Side-chain swaps in a minibinder designed against DcuR

The target was the DNA-binding transcriptional activator DcuR from Arenibacter, or possibly one domain of it: MTYRLLQIDDDPVILFLHDKLLSKYTNSKIGQFENGKLVLDYILQNKDPNKHFMLLLDINMPVMNGWEFMDEISNYELKNNIKAIILTSSADNTDLKKSKTYPNVVNYIQKPLTREKIEKIPLLMKYLELTE

The starting design was a 94-residue minibinder: SLLKDERIEALEIMFQIFFKLIQDEPEKEQQAIDSFEKAAESVKGPGQGQLLELLEKIKKALVKLREIKKKSQAKFNKEYIKTFIKLKDELDAI

In silico complex, binder last:
């Protein structure tokens, strides 16, 4: 069983700051992808029933947005290996309600990540501790 | 030299300052700056002065980064990352 934490966000500053914050909880390198297409290609190239991915997933991205990505993974035999935490800059509840229609979405967080938000999610802490 | 808890607190506040710059929330950014100053003033010994000097560098950096952002988002992204790393390294050296 291998556990991988991945960040998906088109904003390089957000990727940088979240990486610095998350690195306090793990010595492993956290994967970074700038859109849903790149991370989808990576996951498909690394398809394995023993590989588990936690995604910190921004919605508003070019090429393939977070919802389009979530729709695409539903067409593959990966639903038991992929979990997502939705990260949003928006305070409105539309994205929250939509996130609940995806069984692989395990949490919804308004950006930015903080130490408090990370530590309140036991599954995220598990992936940070076990990520390779 | 800073105590472990003092270093953790200062770094957390510095993250907050830089996140509020991205979120374009100047009132909350100022609140985070005030919190850094308050945290620095509670430090005993030479670490207090070093944190207050770092805070002045942070304030100057924020002004400069805003000016750059008005001209170019790409230049802002590069300078933001470079500036954060530099200031974090200075904090770590206290």
């Amino acid at each position: 069983m291998t556990y991988r934490l991945l960040q998906i966000d088109d904003d390089p500053v957000i990727l940088f700051l979240h990486d610095k914050l998350l690195s306090k909880y793990t010595n492993s390198k956290i994967g970074q992808f700038e859109n849903g297409k790149l991370v989808l290609d990576y996951i498909l190239q690394n398809k394995d029933p023993n590989k588990h991915f936690m995604l910190l997933l921004d919605i508003n991205m070019p090429v393939m947005n977070g919802w389009e990505f979530m729709d695409e993974i539903s067409n593959y035999e990966l639903k038991n290996n992929i979990k997502a935490i939705i990260l949003t800059s928006s305070a409105d509840n539309t994205d929250l309600k939509k996130s609940k229609t995806y069984p692989n979405v395990v949490n919804y967080i308004q950006k930015p990540l903080t130490r408090e938000k990370i530590e309140k999610i036991p599954l995220l802490m598990k992936y940070l501790e076990l990520t390779e | 030299s800073l105590l472990k808890d003092e270093r953790i607190e200062a770094l957390e506040i510095m993250f907050q300052i830089f996140f509020k710059l991205i979120q374009d929330e100047p009132e909350k950014e100022q609140q985070a700056i005030d919190s850094f100053e308050k945290a620095a003033e509670s430090v005993k010994g030479p670490g207090q002065g070093q944190l207050l000097e770092l805070l002045e560098k942070i304030k100057k950096a924020l002004v400069k980064l805003r000016e750059i952002k008005k001209k170019s988002q790409a230049k802002f992204n590069k300078e933001y990352i470079k500036t954060f790393i530099k200031l974090k390294d200075e904090l770590d050296a206290i």

The site centred on a helical stretch of the target with a hydrophobic face formed by Pro12, Val13, Ile14, Phe16, Leu17 and Leu21. Lys20, Lys24, Tyr25, Arg115 and the loop from Lys111 to Thr114 lay alongside. The starting binder met this surface with Glu12, Phe15, Phe19 and Ile22 of helix 1, and with Asn77, Tyr80, Ile81, Phe84 and Ile85 of helix 4.

All structures and effects were computed, and none was measured by experiment. Each round altered the best design so far, called the reference, and was judged against it.

Round 1. The variant combining L11K, E12D, I22Y and N77Y had lower predicted affinity than the reference. Before the swaps, binder Leu11 grazed target Lys24 and binder Glu12 lay against target Arg115, while binder Ile22 and Asn77 together covered target Pro12, Val13 and Ile14. The variant could not be placed reliably on the target. A new lysine near a basic residue, or two bulky rings at one end of the site, may have been unfavourable, but no swap could be singled out.

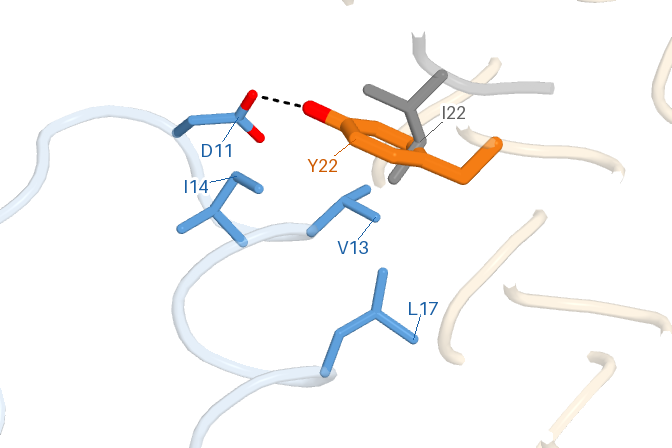
The I22Y swap is shown near target Asp11, Val13, Ile14 and Leu17, with the old side chain gray, the new one orange and target residues blue. These views use one predicted model apiece and draw its polar contacts as dashes; a bond that most other predictions lack is treated as absent in the text.

Round 2. All told, the variant with L11T, N77M, Y80V and I81Y was predicted to bind far more weakly. On helix 4 of the reference, Tyr80 rested on target Val13 and Leu17, and Ile81 on target Phe16. Shrinking one and enlarging the other may have spoiled this hydrophobic fit, although the variant gave no dependable model and the other two swaps could also have contributed.

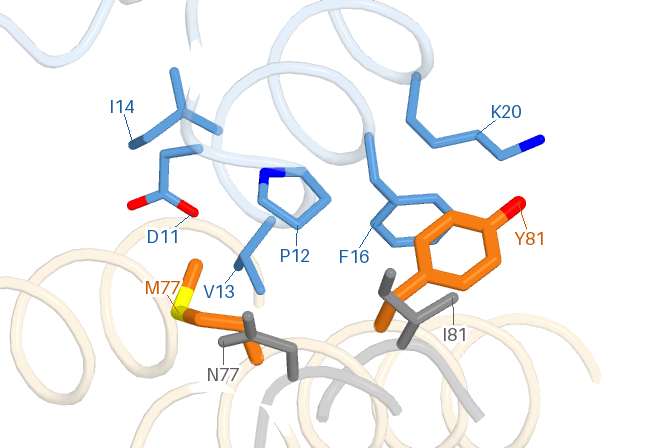
I81Y and N77M are laid onto the reference pose, beside target Asp11, Pro12, Val13, Ile14, Phe16 and Lys20.

Round 3. Swapping in E12S alone left a far weaker predicted binder. Glu12 of helix 1 had rested against target Arg115, whose positive charge suits a glutamate. Serine is shorter and neutral, so in this design it may have left the arginine without a partner. The modelled complex was too uncertain to confirm this.

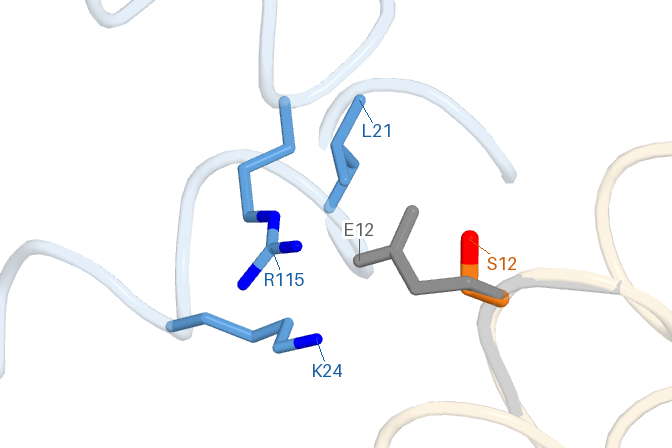
E12S is laid onto the reference pose, beside target Leu21, Lys24 and Arg115.

Round 4. Carrying F15W, the modelled complex appeared far less stable than the reference. Phe15 of helix 1 had sat against target Leu17, Lys20 and Leu21. No trustworthy arrangement emerged for tryptophan, whose larger ring system may have been too bulky there.

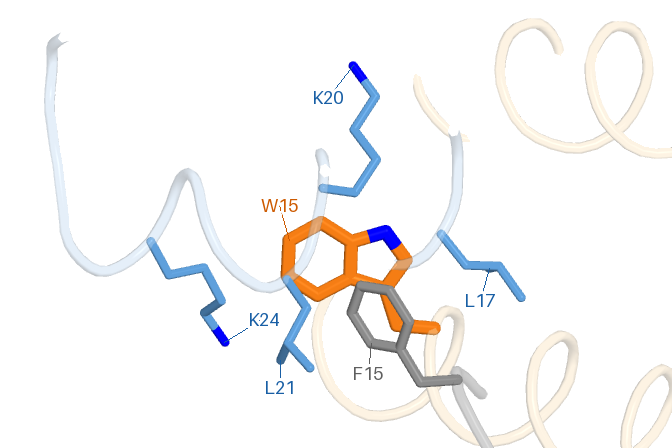
F15W is shown with target Leu17, Lys20, Leu21 and Lys24.

Round 5. For the variant with E12Y, F15Y, I22L and N77L, predicted affinity was far lower, and the starting design remained the reference. The swaps removed the negative charge beside target Arg115, added a hydroxyl near target Leu17 and Leu21, and reshaped two side chains touching target Val13. Without a reliable binding geometry, their effects could not be separated.

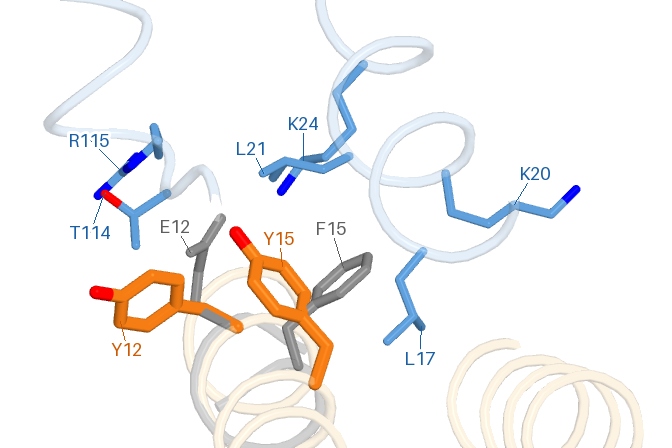
F15Y and E12Y are laid onto the reference pose, beside target Leu17, Lys20, Leu21, Lys24, Thr114 and Arg115.

Round 6. Overall, the K88E variant was predicted to bind far more strongly, and it became the reference. Lys88 of helix 4 had made no lasting contact, whereas Glu88 formed salt bridges with target Lys20 and Lys24. Reversing the charge probably replaced repulsion with attraction at this basic edge. Elsewhere, binder Phe19 exchanged a contact with target His18 for one with target Lys111.

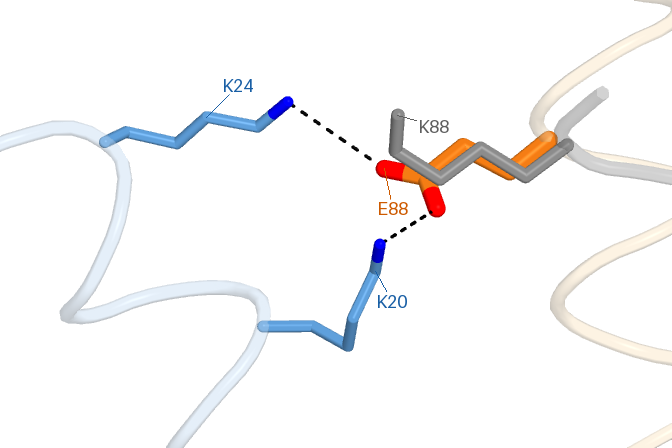
K88E is shown with target Lys20 and Lys24.

Round 7. Introducing N77F made the design a much weaker predicted binder. In the reference, Asn77 of helix 4 touched target Val13, and phenylalanine reached target Pro12 as well. However, binder Glu12 lost a salt bridge to target Arg115, and binder Ile22 lost contact with target Ile14. The large ring may have shifted the binder, gaining local packing at the expense of helix 1.

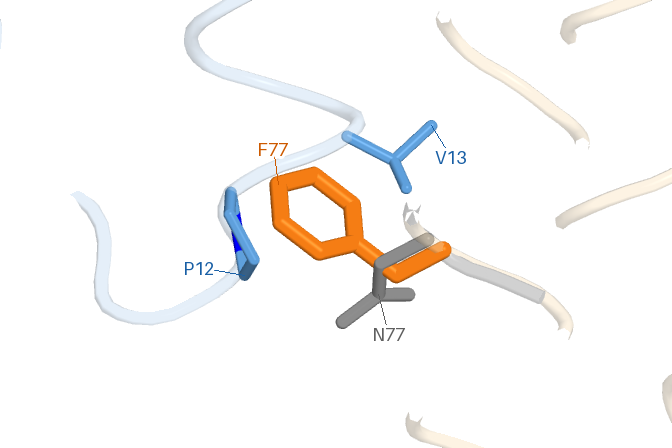
N77F is shown with target Pro12 and Val13.

Round 8. With I81L, the computed complex appeared much less stable than the reference. Binder Ile81 had leaned on target Phe16, and the leucine variant found no convincing position on the target. The two side chains match in size and are both hydrophobic, which suggested that shape mattered here.

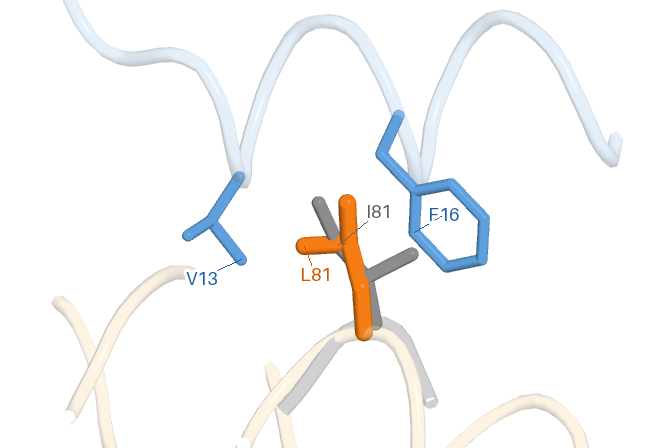
I81L is shown with target Val13 and Phe16.

Round 9. Variant I22S had higher predicted affinity and was carried forward alongside K88E. Ile22 of helix 1 had packed against target Val13 and Ile14, which serine only brushed. Binder Phe15 gained target Pro112 and lost target Lys20, binder Phe19 left target Leu17, and binder Glu88 lost its salt bridge to target Lys24. The smaller side chain may have let helix 1 settle differently, but the contacts did not explain the gain.

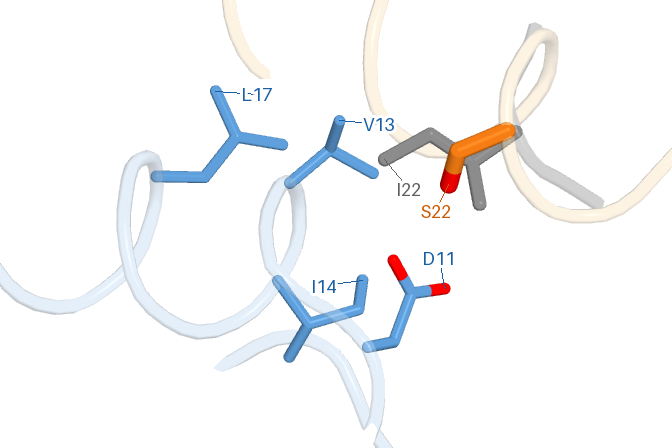
I22S is shown with target Asp11, Val13, Ile14 and Leu17.

Round 10. Taken together, E12S, F15V, K20F and I81F were predicted to strengthen binding, and all four entered the reference. Binder Ser12 replaced the glutamate's salt bridge to target Arg115 with a hydrogen bond to that residue's backbone, and lay against both it and target Leu21. Binder Val15 kept target Leu17 but no longer reached Leu21 or Pro112. Binder Phe20, replacing a helix 1 lysine with no steady contact, now met target Pro112, and binder Phe81 covered target Val13 as well as Phe16. Binder Ile8 also gained target Lys24, Tyr25 and Arg115, while binder Asn77 left target Pro12 and Val13 and binder Tyr80 left target Leu17. No single swap could be credited. Since E12S alone had been very unfavourable in round 3, serine apparently depended on its surroundings, perhaps on the smaller Val15 letting helix 1 approach the target backbone.

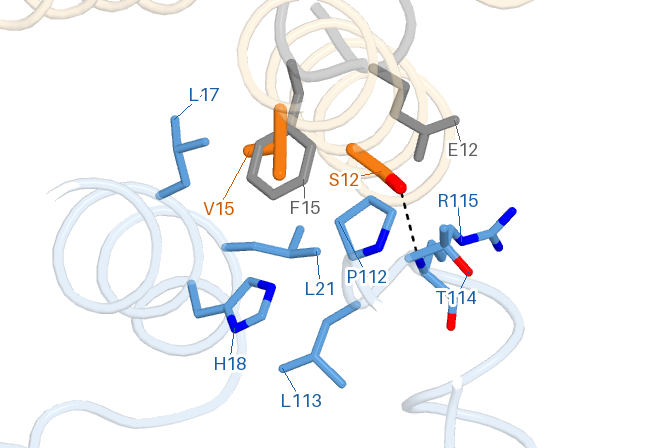
F15V and E12S are shown with target Leu17, His18, Leu21 and Pro112 through Arg115.

Round 11. Swapping in S12M gave a far weaker predicted binder. Methionine kept the contacts with target Leu21 and Arg115 and added Tyr25, but the backbone hydrogen bond was gone. Binder Ile8 came away from target Lys24 and Tyr25, and binder Glu9 stopped packing against target Arg115. The longer side chain probably propped this end of helix 1 off the surface, and new contacts by binder Tyr80 and Phe81 did not compensate.

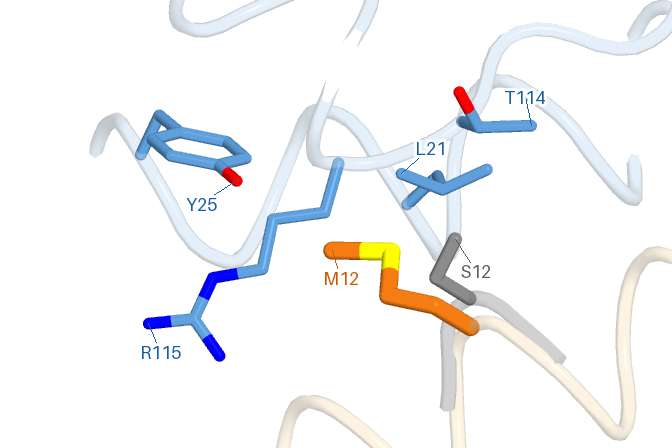
S12M is shown with target Leu21, Tyr25, Thr114 and Arg115.

Round 12. Carrying E88W, the modelled complex appeared about as stable as the reference, and Glu88 was retained. Tryptophan gave up the salt bridge to target Lys20 but lay along both Lys20 and Lys24, as aromatic rings often do with lysines. Binder Leu11 lost target Leu21, and binder Val15 and Phe18 lost target Leu17. The tie suggested that a salt bridge was not essential, and that part of the gain in round 6 came from removing the binder's positive charge.

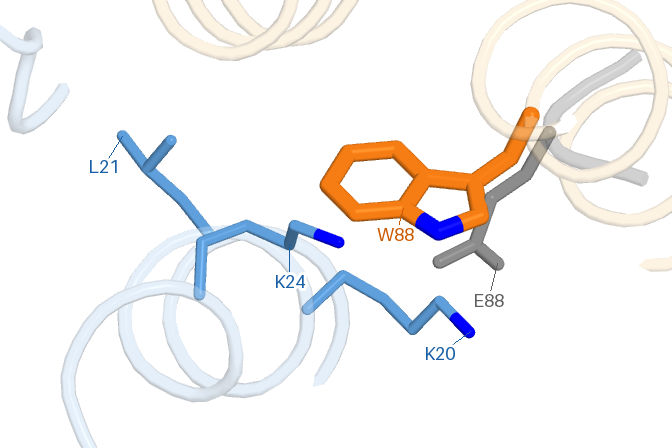
E88W is shown with target Lys20, Leu21 and Lys24.

Round 13. Variant K4D had predicted affinity similar to the reference and was not kept. Lys4, near the start of helix 1, only skimmed target Lys24, and aspartate made no persistent contact. This position was probably too peripheral for a charge reversal to matter.

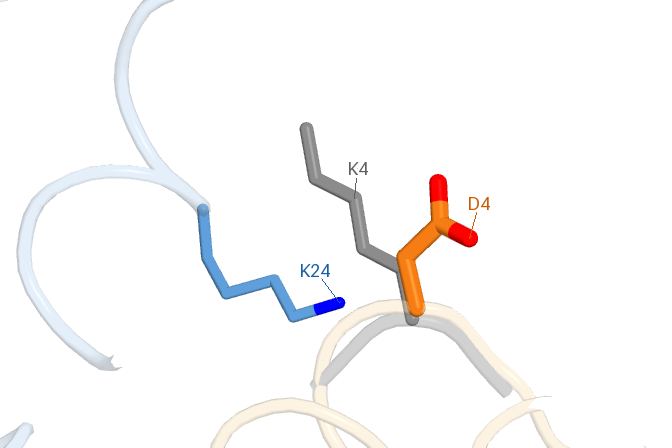
K4D is shown with target Lys24.

Round 14. On balance, the E9L variant was predicted to bind about as well as the reference, so Glu9 stayed. At this helix 1 position, leucine preserved the packing against target Arg115 but lost the salt bridge. That charge pair seemed dispensable, possibly because binder Asp5 also paired with the arginine in the reference.

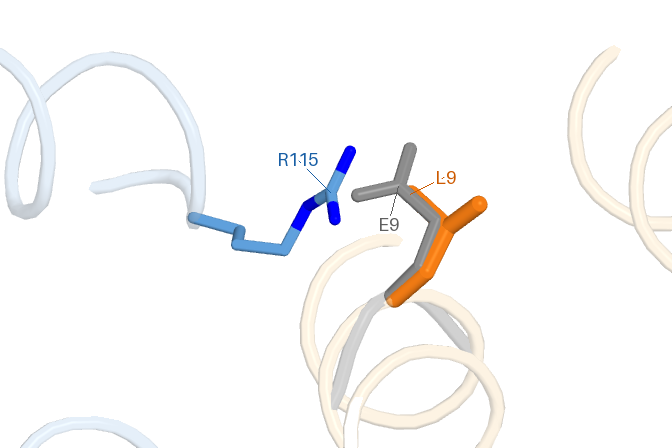
E9L is shown with target Arg115.

Round 15. The S12L swap left the design a much weaker predicted binder. Leucine still touched target Leu21 and Arg115 but had no hydroxyl to offer the backbone. Binder Ile8 lost target Lys24, Tyr25 and Arg115, although binder Phe19, Tyr80 and Phe81 gained contacts elsewhere. As with methionine, added bulk appeared to displace the start of helix 1.

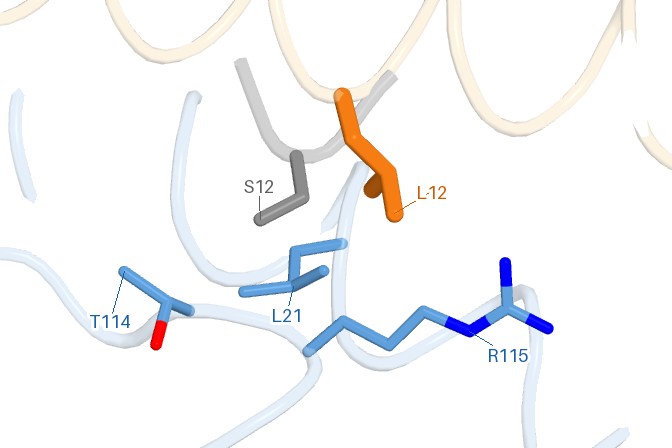
S12L is shown with target Leu21, Thr114 and Arg115.

Round 16. With S12F, the computed complex appeared far less stable than the reference. The ring reached target Lys24, Tyr25 and Thr114 in addition to Leu21 and Arg115, and binder Val15, Phe19 and Tyr80 gained hydrophobic contacts. Yet the hydrogen bond again disappeared, as did the packing of binder Ile8 against target Lys24 and Tyr25 and of binder Glu9 against target Arg115. Broader contact seemed a poor substitute for the close fit of serine.

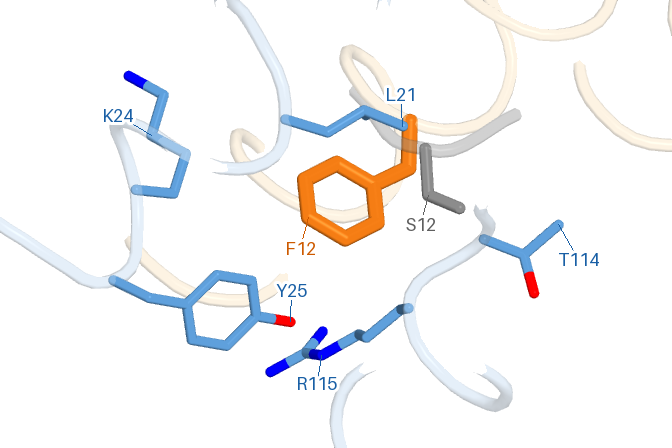
S12F is shown with target Leu21, Lys24, Tyr25, Thr114 and Arg115.

Round 17. Variant F20H was similar to the reference in predicted affinity and was not adopted. Binder Phe20 had rested on target Pro112, whereas histidine held no steady contact. That packing therefore seemed to contribute little.

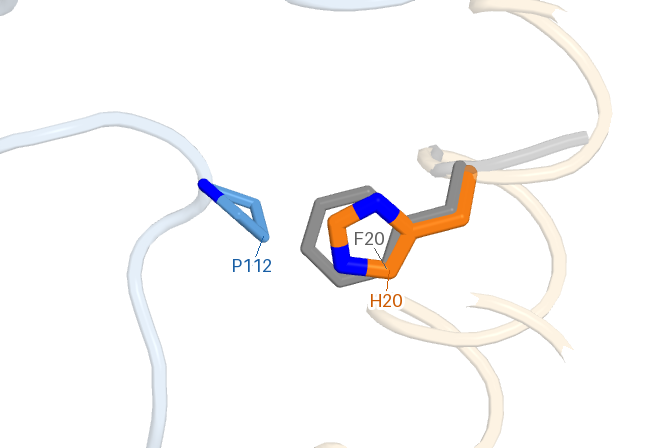
F20H is shown with target Pro112.

The best design overall came from round 10, carried E12S, F15V, K20F, I22S, I81F and K88E, and was predicted to bind far more strongly than the start: SLLKDERIEALSIMVQIFFFLSQDEPEKEQQAIDSFEKAAESVKGPGQGQLLELLEKIKKALVKLREIKKKSQAKFNKEYFKTFIKLEDELDAI

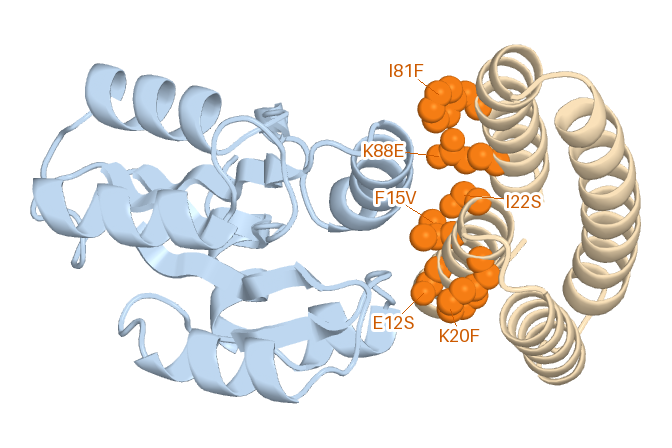
The final complex is shown with the target pale blue, the binder pale orange and side chains that differ from the start as orange spheres.

The predictions favoured a binder that covered the target's hydrophobic face with nonpolar and aromatic side chains from two helices. On helix 1, Val15 and Phe18 met target Leu17, and Phe19 met target Ile14, Lys111 and Pro112. On helix 4, Tyr80, Phe81, Phe84 and Ile85 together covered target Val13, Phe16 and Leu17. Fit appeared to matter more than bulk: serine outranked isoleucine at binder position 22, while tryptophan at 15, phenylalanine at 77 and leucine at 81 were each strongly disfavoured.

At the basic rim, the best design paired binder Glu88 with target Lys20, binder Asp92 with target Lys24, and binder Asp5 and Glu9 with target Arg115. The predictions favoured glutamate or tryptophan at binder position 88 and argued against lysine, whereas the swaps at positions 4 and 9, and histidine at 20, made little difference. Once its surroundings had been reshaped, binder position 12 was best served by serine, which bonded to the backbone of target Arg115 while binder Ile8 lay against target Lys24 and Tyr25. Large hydrophobic side chains there were consistently predicted to weaken binding, even when they touched more of the target.